# Side-chain substitutions in a minibinder against an Lrp/AsnC family regulator

The target was an Lrp/AsnC family transcriptional regulator from Candidatus Coatesbacteria, represented by a sequence that may cover a single domain: MRAYVLIEVESGKVEGVFQSLKNIKEVERVDALLGPFDLIVFLEAEPYNIGSIVLNNIQSIDGVKKTTTCNVIKIRE

The starting design was a minibinder of 73 residues: SELTVDEVLDIARRNPALSATVDEDGDYRIYIIQATGAELGFEDPDQPYLLVIRIRKDEDGNDTAEVALAPAQ

A model of the two together, with the target as the first chain:
Amino acid sequence: MRAYVLIEVESGKVEGVFQSLKNIKEVERVDALLGPFDLIVFLEAEPYNIGSIVLNNIQSIDGVKKTTTCNVIKIRE
Amino acid sequence: SELTVDEVLDIARRNPALSATVDEDGDYRIYIIQATGAELGFEDPDQPYLLVIRIRKDEDGNDTAEVALAPAQ
């Protein structure tokens, strides 16, 4: 299952957070953003693991101020 | 009850992007927007949602979309 995590980062800590995110197994990709969010994380994991990855592996990184987890919804072709 | 790809693209067009990114090789585009339950066809029309919209081309060149959302404040 894919989820997108939007991350707000403390000033001056974006590079450190970016590098730490890349070390997480379930993180497929991390991109930097312009706007109210500093980073977007592409997670690929079992649905029941998404919450624990965010709480234990992402929110724990020094410099992470806030995370918003966007869960994929079904759309019709 | 489910949104279609065309409805998602229309919502993305109508709402200013909070952020956007594109893959340098043109593989996909990501838009981050805010939309209301009314715009999404949800039960609570006034509830705002944060949407991540990932757009890519299929093998026939047609737009496909993946949508992820969270309640917003």
């Amino acid at each position: 299952m894919r989820a997108y995590v939007l991350i707000e980062v403390e000033s001056g800590k974006v590079e450190g957070v970016f590098q730490s995110l890349k070390n997480i197994k379930e993180v497929e990709r991390v991109d930097a953003l312009l706007g109210p969010f500093d980073l977007i994380v592409f997670l690929e994991a079992e649905p029941y693991n998404i919450g624990s990855i965010v709480l234990n592996n992402i929110q724990s990184i020094d410099g992470v101020k806030k995370t918003t987890t966007c869960n994929v919804i079904k759309i019709r072709e | 009850s489910e949104l279609t790809v065309d409805e998602v693209l229309d919502i993305a067009r109508r709402n200013p992007a909070l952020s956007a990114t594109v893959d340098e090789d043109g593989d996909y585009r990501i838009y981050i927007i805010q939309a209301t339950g009314a715009e999404l066809g949800f039960e609570d029309p006034d509830q705002p949602y944060l949407l991540v919209i990932r757009i890519r081309k299929d093998e026939d060149g047609n737009d496909t979309a993946e949508v992820a959302l969270a309640p917003a404040q």

The site comprised a β-sheet face of the target, including Y4, L6, F42 and C70, bordered by the charged R2, R29 and D31, the L33–F37 loop and the C-terminal segment N71–E77. Binder strands 2 and 3 covered the sheet, strand 1 followed the loop, and strand 4 paired with the backbone of target N71 and I73. The binder's N-terminal loop and helix 1 met the target's tail.

All structures and binding effects described here were computed rather than measured, and should be read as predictions. Each variant was made from, and compared with, the best design so far, termed the baseline.

## 1. A68E

A68E, in strand 4, was predicted to give a far poorer binder than the baseline. The alanine had nestled among target Y4, C70, N71 and V72. Glutamate formed salt bridges with target R2 and K74 but left C70 and N71, and the binder's backbone hydrogen bonds to target R76 disappeared. A long, charged side chain probably could not fit without shifting the interface.

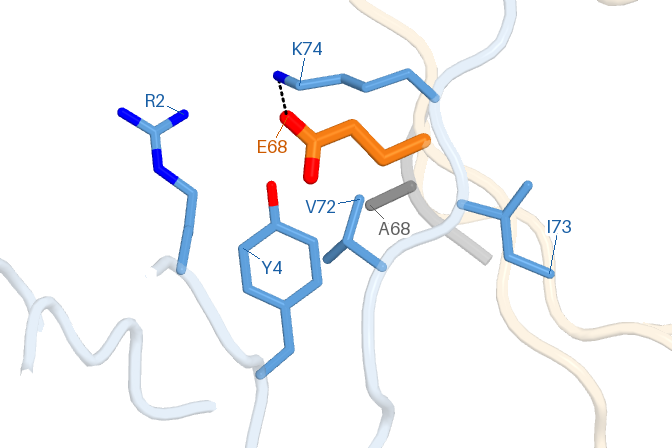
A68E near target R2, Y4 and K74, with the old binder laid onto the new pose (old side chain gray, new orange, target residues blue). Throughout, dashed lines are the polar contacts of just the one model drawn; a bond that most other predictions lack is treated as absent in the text.

## 2. R54F

The predicted outcome of R54F for target engagement was essentially no change. Arginine in strand 3 had lain near the like charge of target R2, whereas phenylalanine rested against target Y4 and F42. The exchange looked chemically favorable, but binder Y28 moved from target F42 to D31, possibly offsetting any benefit.

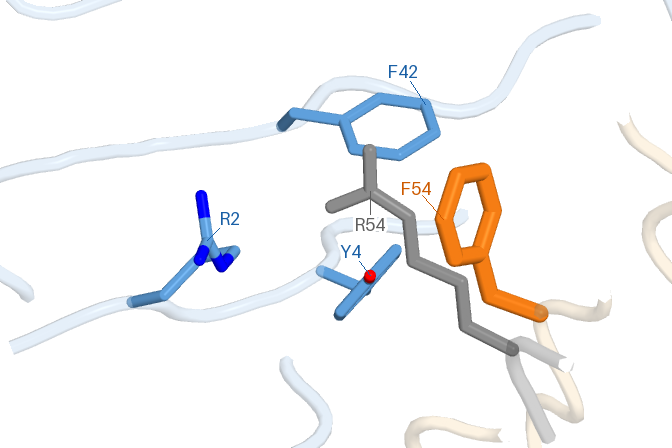
R54F beside target R2, Y4 and F42.

## 3. E66Y

With E66Y, modeled affinity remained about that of the baseline. The strand 4 glutamate had formed a salt bridge with target R2 and a hydrogen bond with Y4. Tyrosine gave these up but reached target F42, while binder R54 took up hydrogen bonding to target Y4, suggesting a roughly even trade.

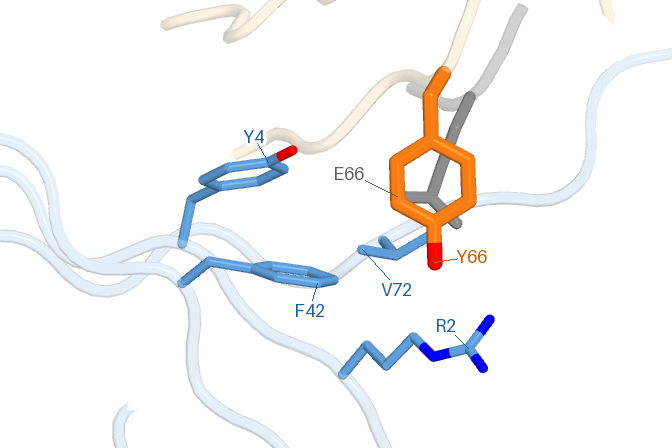
E66Y with target R2, Y4, F42 and V72.

## 4. L18E and A68D

Together, L18E and A68D were predicted to reduce binding sharply. Binder L18, in strand 1, had touched target P36, and A68 had sat close against the target's sheet. The variant could not be placed reliably, so its contacts were unknown. Burying carboxylates at nonpolar contacts would plausibly be costly, although the two effects could not be separated.

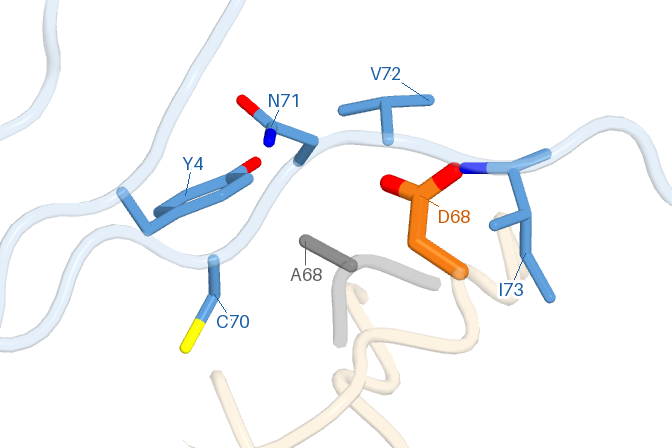
A68D laid onto the earlier design's pose, near target Y4, C70, N71 and V72.

## 5. L3H

The model suggested that L3H hindered recognition of the target. This N-terminal loop residue formed a backbone hydrogen bond with target R76 both as leucine and as histidine. The contacts therefore did not explain the loss.

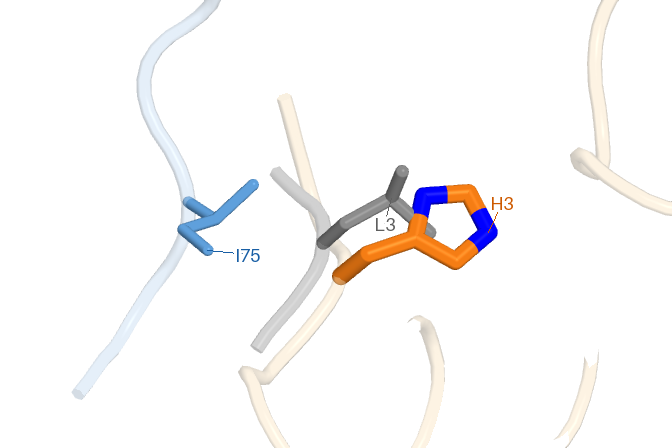
L3H next to target I75.

## 6. E2L

Carrying E2L, the modeled complex appeared about as stable as the baseline. Glutamate in the N-terminal loop had lain against target K74 and R76, and leucine kept only K74. Despite these basic neighbors, a negative charge here seemed dispensable.

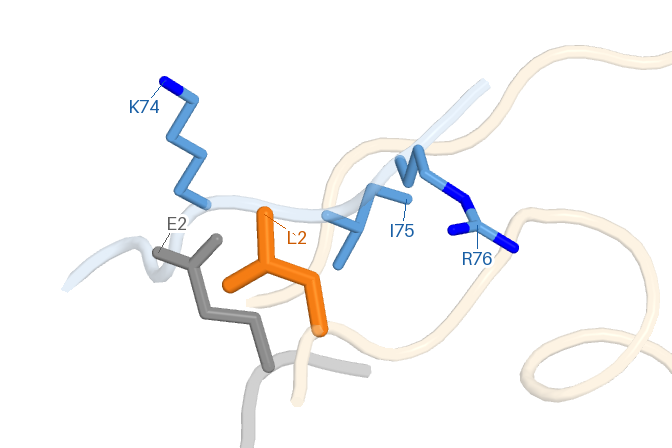
E2L alongside target K74, I75 and R76.

## 7. E2D and V52W

E2D with V52W gave a binder predicted to be on par with the baseline. The shorter aspartate only grazed target R76. In strand 3, tryptophan kept the valine's contact with target Y4 and exchanged C70 for I40, while binder Y28 and I30 both left target F42. The ring was apparently accommodated at its neighbors' expense.

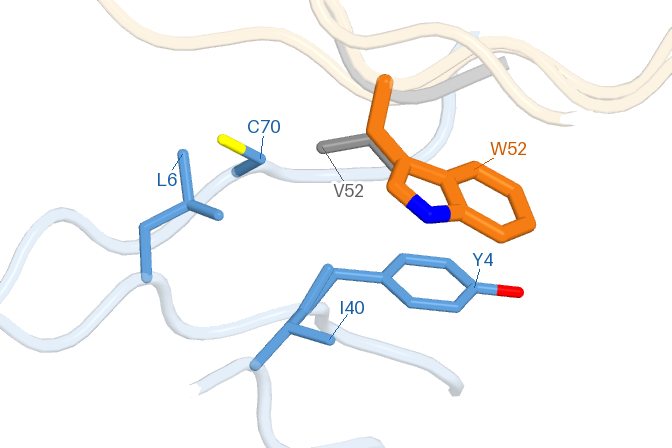
V52W among target Y4, L6, I40 and C70.

## 8. V8G and F42M

The computed outcome of the binder substitutions V8G and F42M was a large loss of engagement. V8 in helix 1 had rested on target I75, and the binder's own F42, in a loop, had brushed target I73. Neither replacement held a steady contact, and binder V5 lost its backbone bond to target R76. Glycine may have both removed packing and loosened the helix, though methionine could have contributed.

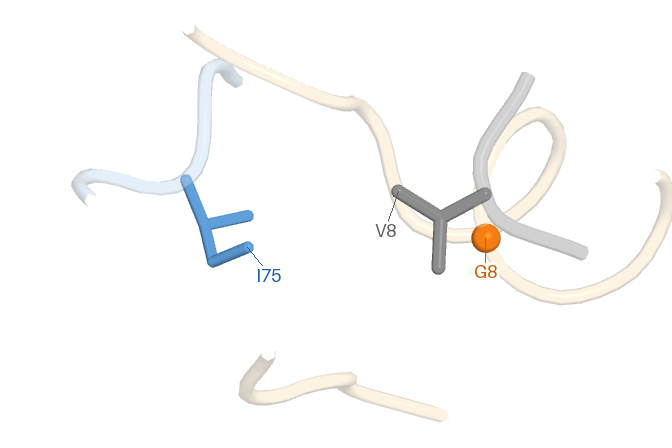
V8G opposite target I75.

## 9. L50H

Predicted affinity was retained with L50H. The strand 3 leucine had contacted target L6 and F37, whereas histidine reached only F37. Elsewhere, binder R54 gained a salt bridge with target E28 and binder V5 met target I75, which may have compensated for the reduced hydrophobic cover.

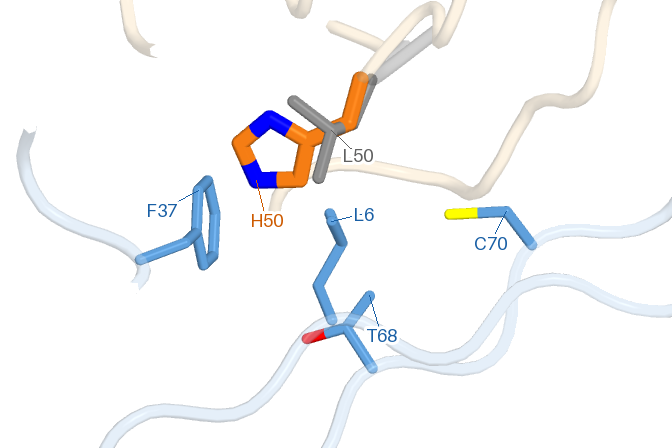
L50H with target L6, F37, T68 and C70.

## 10. L3Y

Relative to the baseline, L3Y was expected to reduce binding. Tyrosine kept the backbone bond to target R76 and added contact with I73. However, binder V5 lost its own bond to R76, and binder A68 parted from target N71. As with histidine, a ring may have suited this loop less well than leucine.

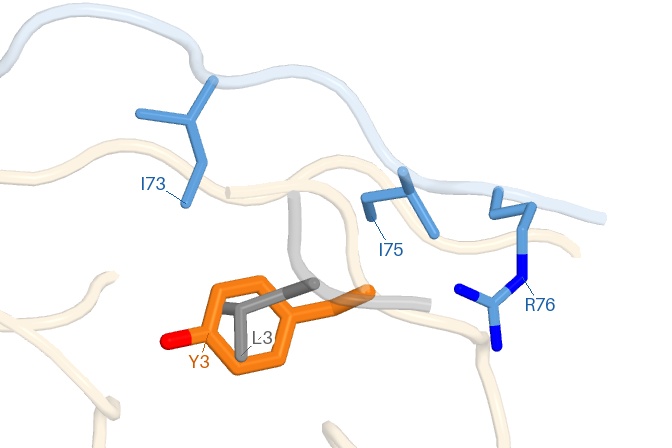
L3Y beside target I73, I75 and R76.

## 11. V8E and L69T

The model suggested that V8E with L69T severely hindered recognition. Binder V8 and L69 had covered target I75 and I73, respectively, and no dependable arrangement emerged for the variant. Polar replacements probably matched these isoleucines poorly, although neither substitution was examined alone.

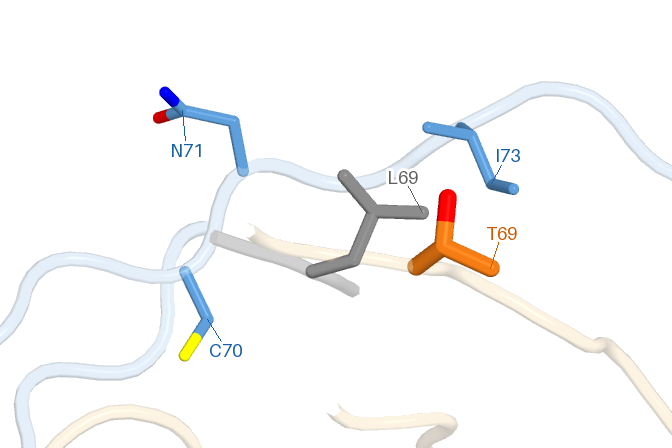
L69T laid onto the earlier design's pose, near target C70, N71 and I73.

## 12. I32L and L50A

With I32L and L50A, the predicted complex appeared less stable than the baseline. Position 32, in strand 2, kept target L6 and traded L33 for F37. Alanine at position 50 reached neither L6 nor F37 and only skimmed target C70. The pair probably left this hydrophobic patch less well filled.

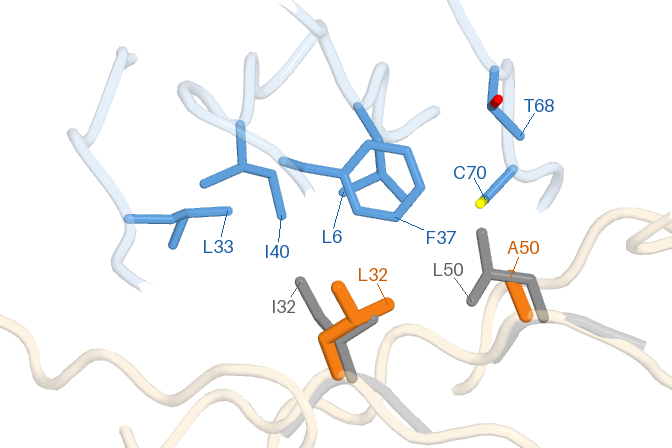
I32L and L50A facing target L6, L33, F37 and C70.

## 13. V52Y and L69V

V52Y with L69V was predicted to yield a poorer binder. Valine at position 69 preserved the backbone bond to target N71 and the contact with I73. Tyrosine met target Y4 and I40, while binder Y28 and I30 left target F42. Tryptophan had been accompanied by similar changes without a net penalty, so these contacts alone did not account for the decline.

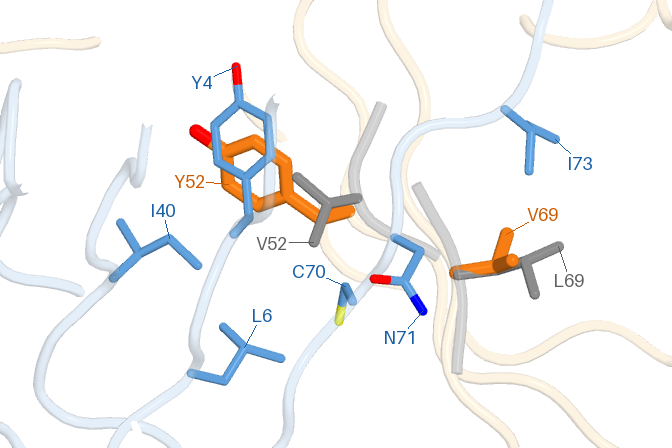
L69V and V52Y with target Y4, I40, N71 and I73.

## 14. E2D and T21K

For E2D with T21K, the computed outcome was no appreciable change in engagement. In strand 1, threonine had touched target L33, whereas lysine lay against D31 without forming a salt bridge. Aspartate again made only marginal contact with target R76, and binder S1 bonded to the backbone of target K74. The starting design remained the baseline.

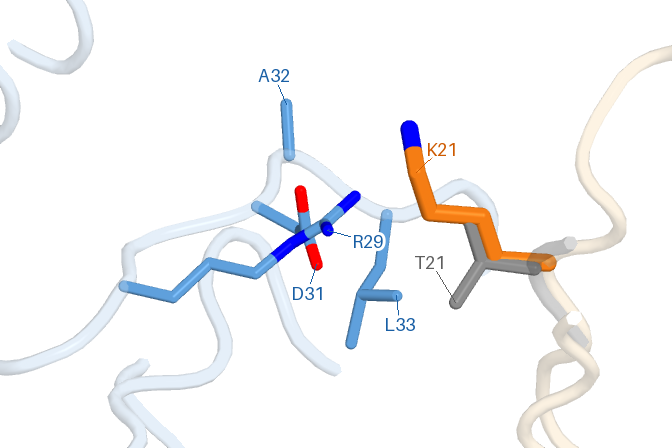
T21K near target R29, D31, A32 and L33.

## 15. V52A

Predicted affinity improved with V52A, and this variant became the baseline. Alanine kept contact with target Y4 but gave up C70. Meanwhile, binder I30 gained target D31 and L33, and binder Y28 shifted from target F42 to D31. A smaller side chain in strand 3 may have let the neighboring strand settle more closely onto the target.

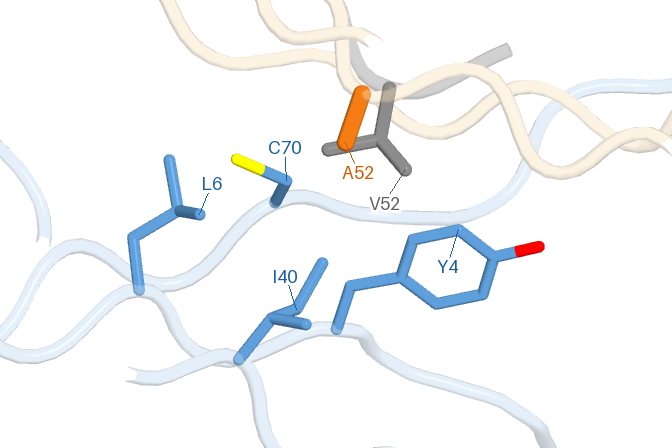
V52A among target Y4, L6, I40 and C70.

## 16. R54Y and A68F

Relative to the new baseline, R54Y with A68F reduced predicted binding. Binder R54 had by now formed a salt bridge with target E28, which tyrosine forfeited. Phenylalanine kept the alanine's partners and added target R2, A3 and F42, but binder I30 lost target D31 and L33. The missing salt bridge, crowding at position 68, or both may have outweighed the added packing.

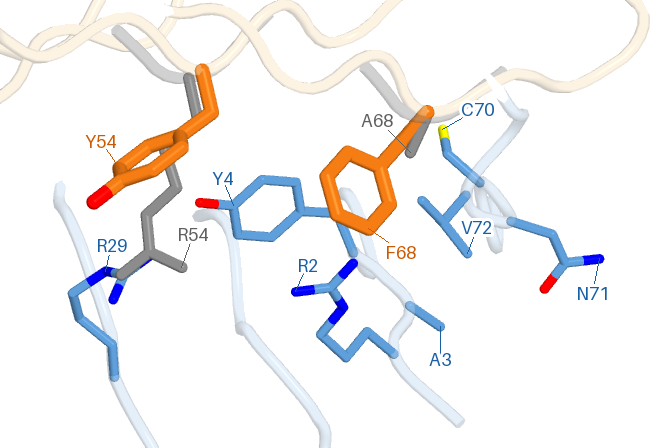
A68F and R54Y with target R2, Y4, R29 and V72.

## 17. A20Y and L69H

The model suggested that A20Y with L69H had little effect on recognition, and neither was kept. The two positions preserved their backbone bonds to target L34 and N71, respectively. Tyrosine added packing against L34, and histidine still touched target I73. Binder S19 lost its hydrogen bond to L34, perhaps canceling the gain.

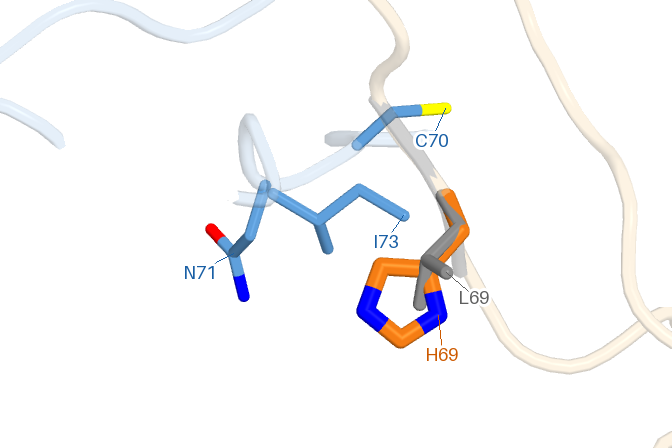
L69H beside target C70, N71 and I73.

## 18. V22I and Y28F

Carrying V22I and Y28F, the modeled complex appeared less stable than the baseline. Isoleucine in strand 1 kept the valine's contacts with target A32, L33 and L34 and added a backbone bond to A32. Phenylalanine, lacking the hydroxyl, lost the loop tyrosine's hydrogen bonds to target R29 and D31. That loss was a plausible cause, but was not isolated.

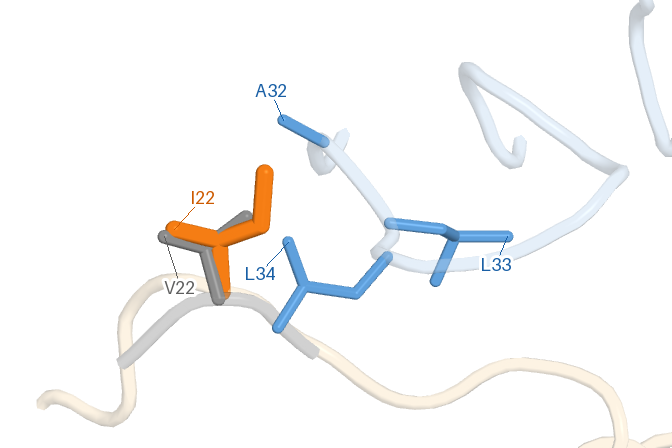
V22I against target A32, L33 and L34.

## 19. T21K and A70T

T21K with A70T was predicted to give a better binder, and both were carried forward. Threonine at position 21 had scarcely reached target A32 and L33, whereas lysine formed a salt bridge with D31 despite the nearby positive charge of target R29. Position 70, in strand 4, still touched target C70. The salt bridge may have helped, but T21K had brought no gain alongside E2D on the earlier baseline, and neither substitution could be credited alone.

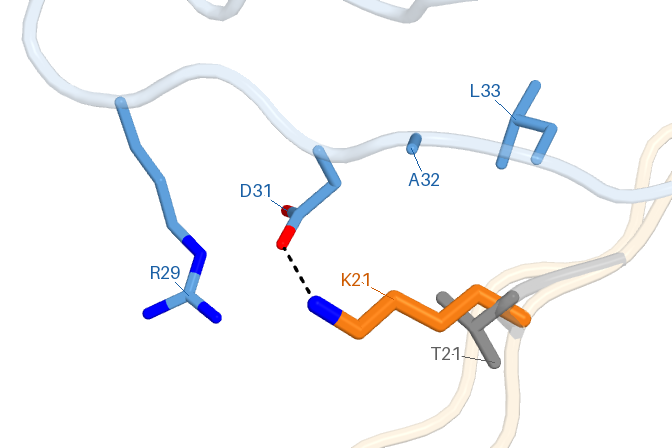
T21K with target R29, D31, A32 and L33.

## The resulting design and the preferences of the target

The best design combined T21K, V52A and A70T: SELTVDEVLDIARRNPALSAKVDEDGDYRIYIIQATGAELGFEDPDQPYLLAIRIRKDEDGNDTAEVALTPAQ

Its interface was modeled with confidence, and it was predicted to bind far better than the starting design.

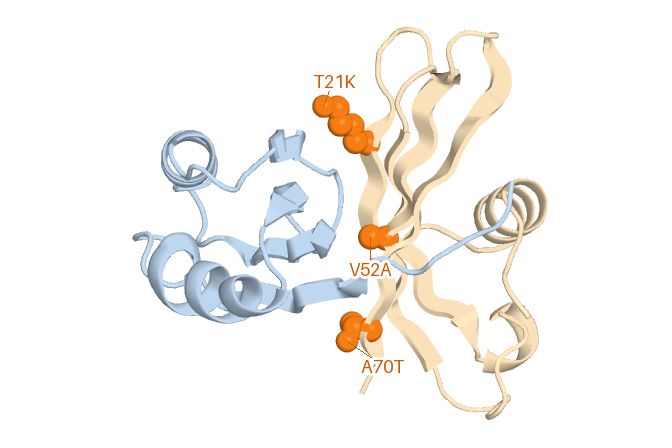
The whole final complex, with the target pale blue, the binder pale orange, and the T21K, V52A and A70T side chains as orange spheres.

The predictions favored an interface built on backbone hydrogen bonds, joining binder V67 and L69 to target I73 and N71, binder A20 to target L34, and binder L3 and V5 to target R76. Against target Y4, they favored alanine at binder positions 52 and 68. Larger aliphatic residues suited the surrounding surface, with binder V8 on target I75 and binder I30, I32 and L50 over the sheet and adjoining loop. Near target D31, the preferred design offered polar partners, lysine at position 21 and tyrosine at 28, although the evidence for both, as for threonine at 70, came from paired substitutions.

Binder positions 2, 50, 54 and 66 each tolerated a change of chemistry. The predictions argued against charge or bulk at position 68 and rings at position 3 and, less directly, against glycine or glutamate at position 8 and truncation at position 50. Added contacts did not reliably improve predicted binding, particularly when existing ones were disturbed.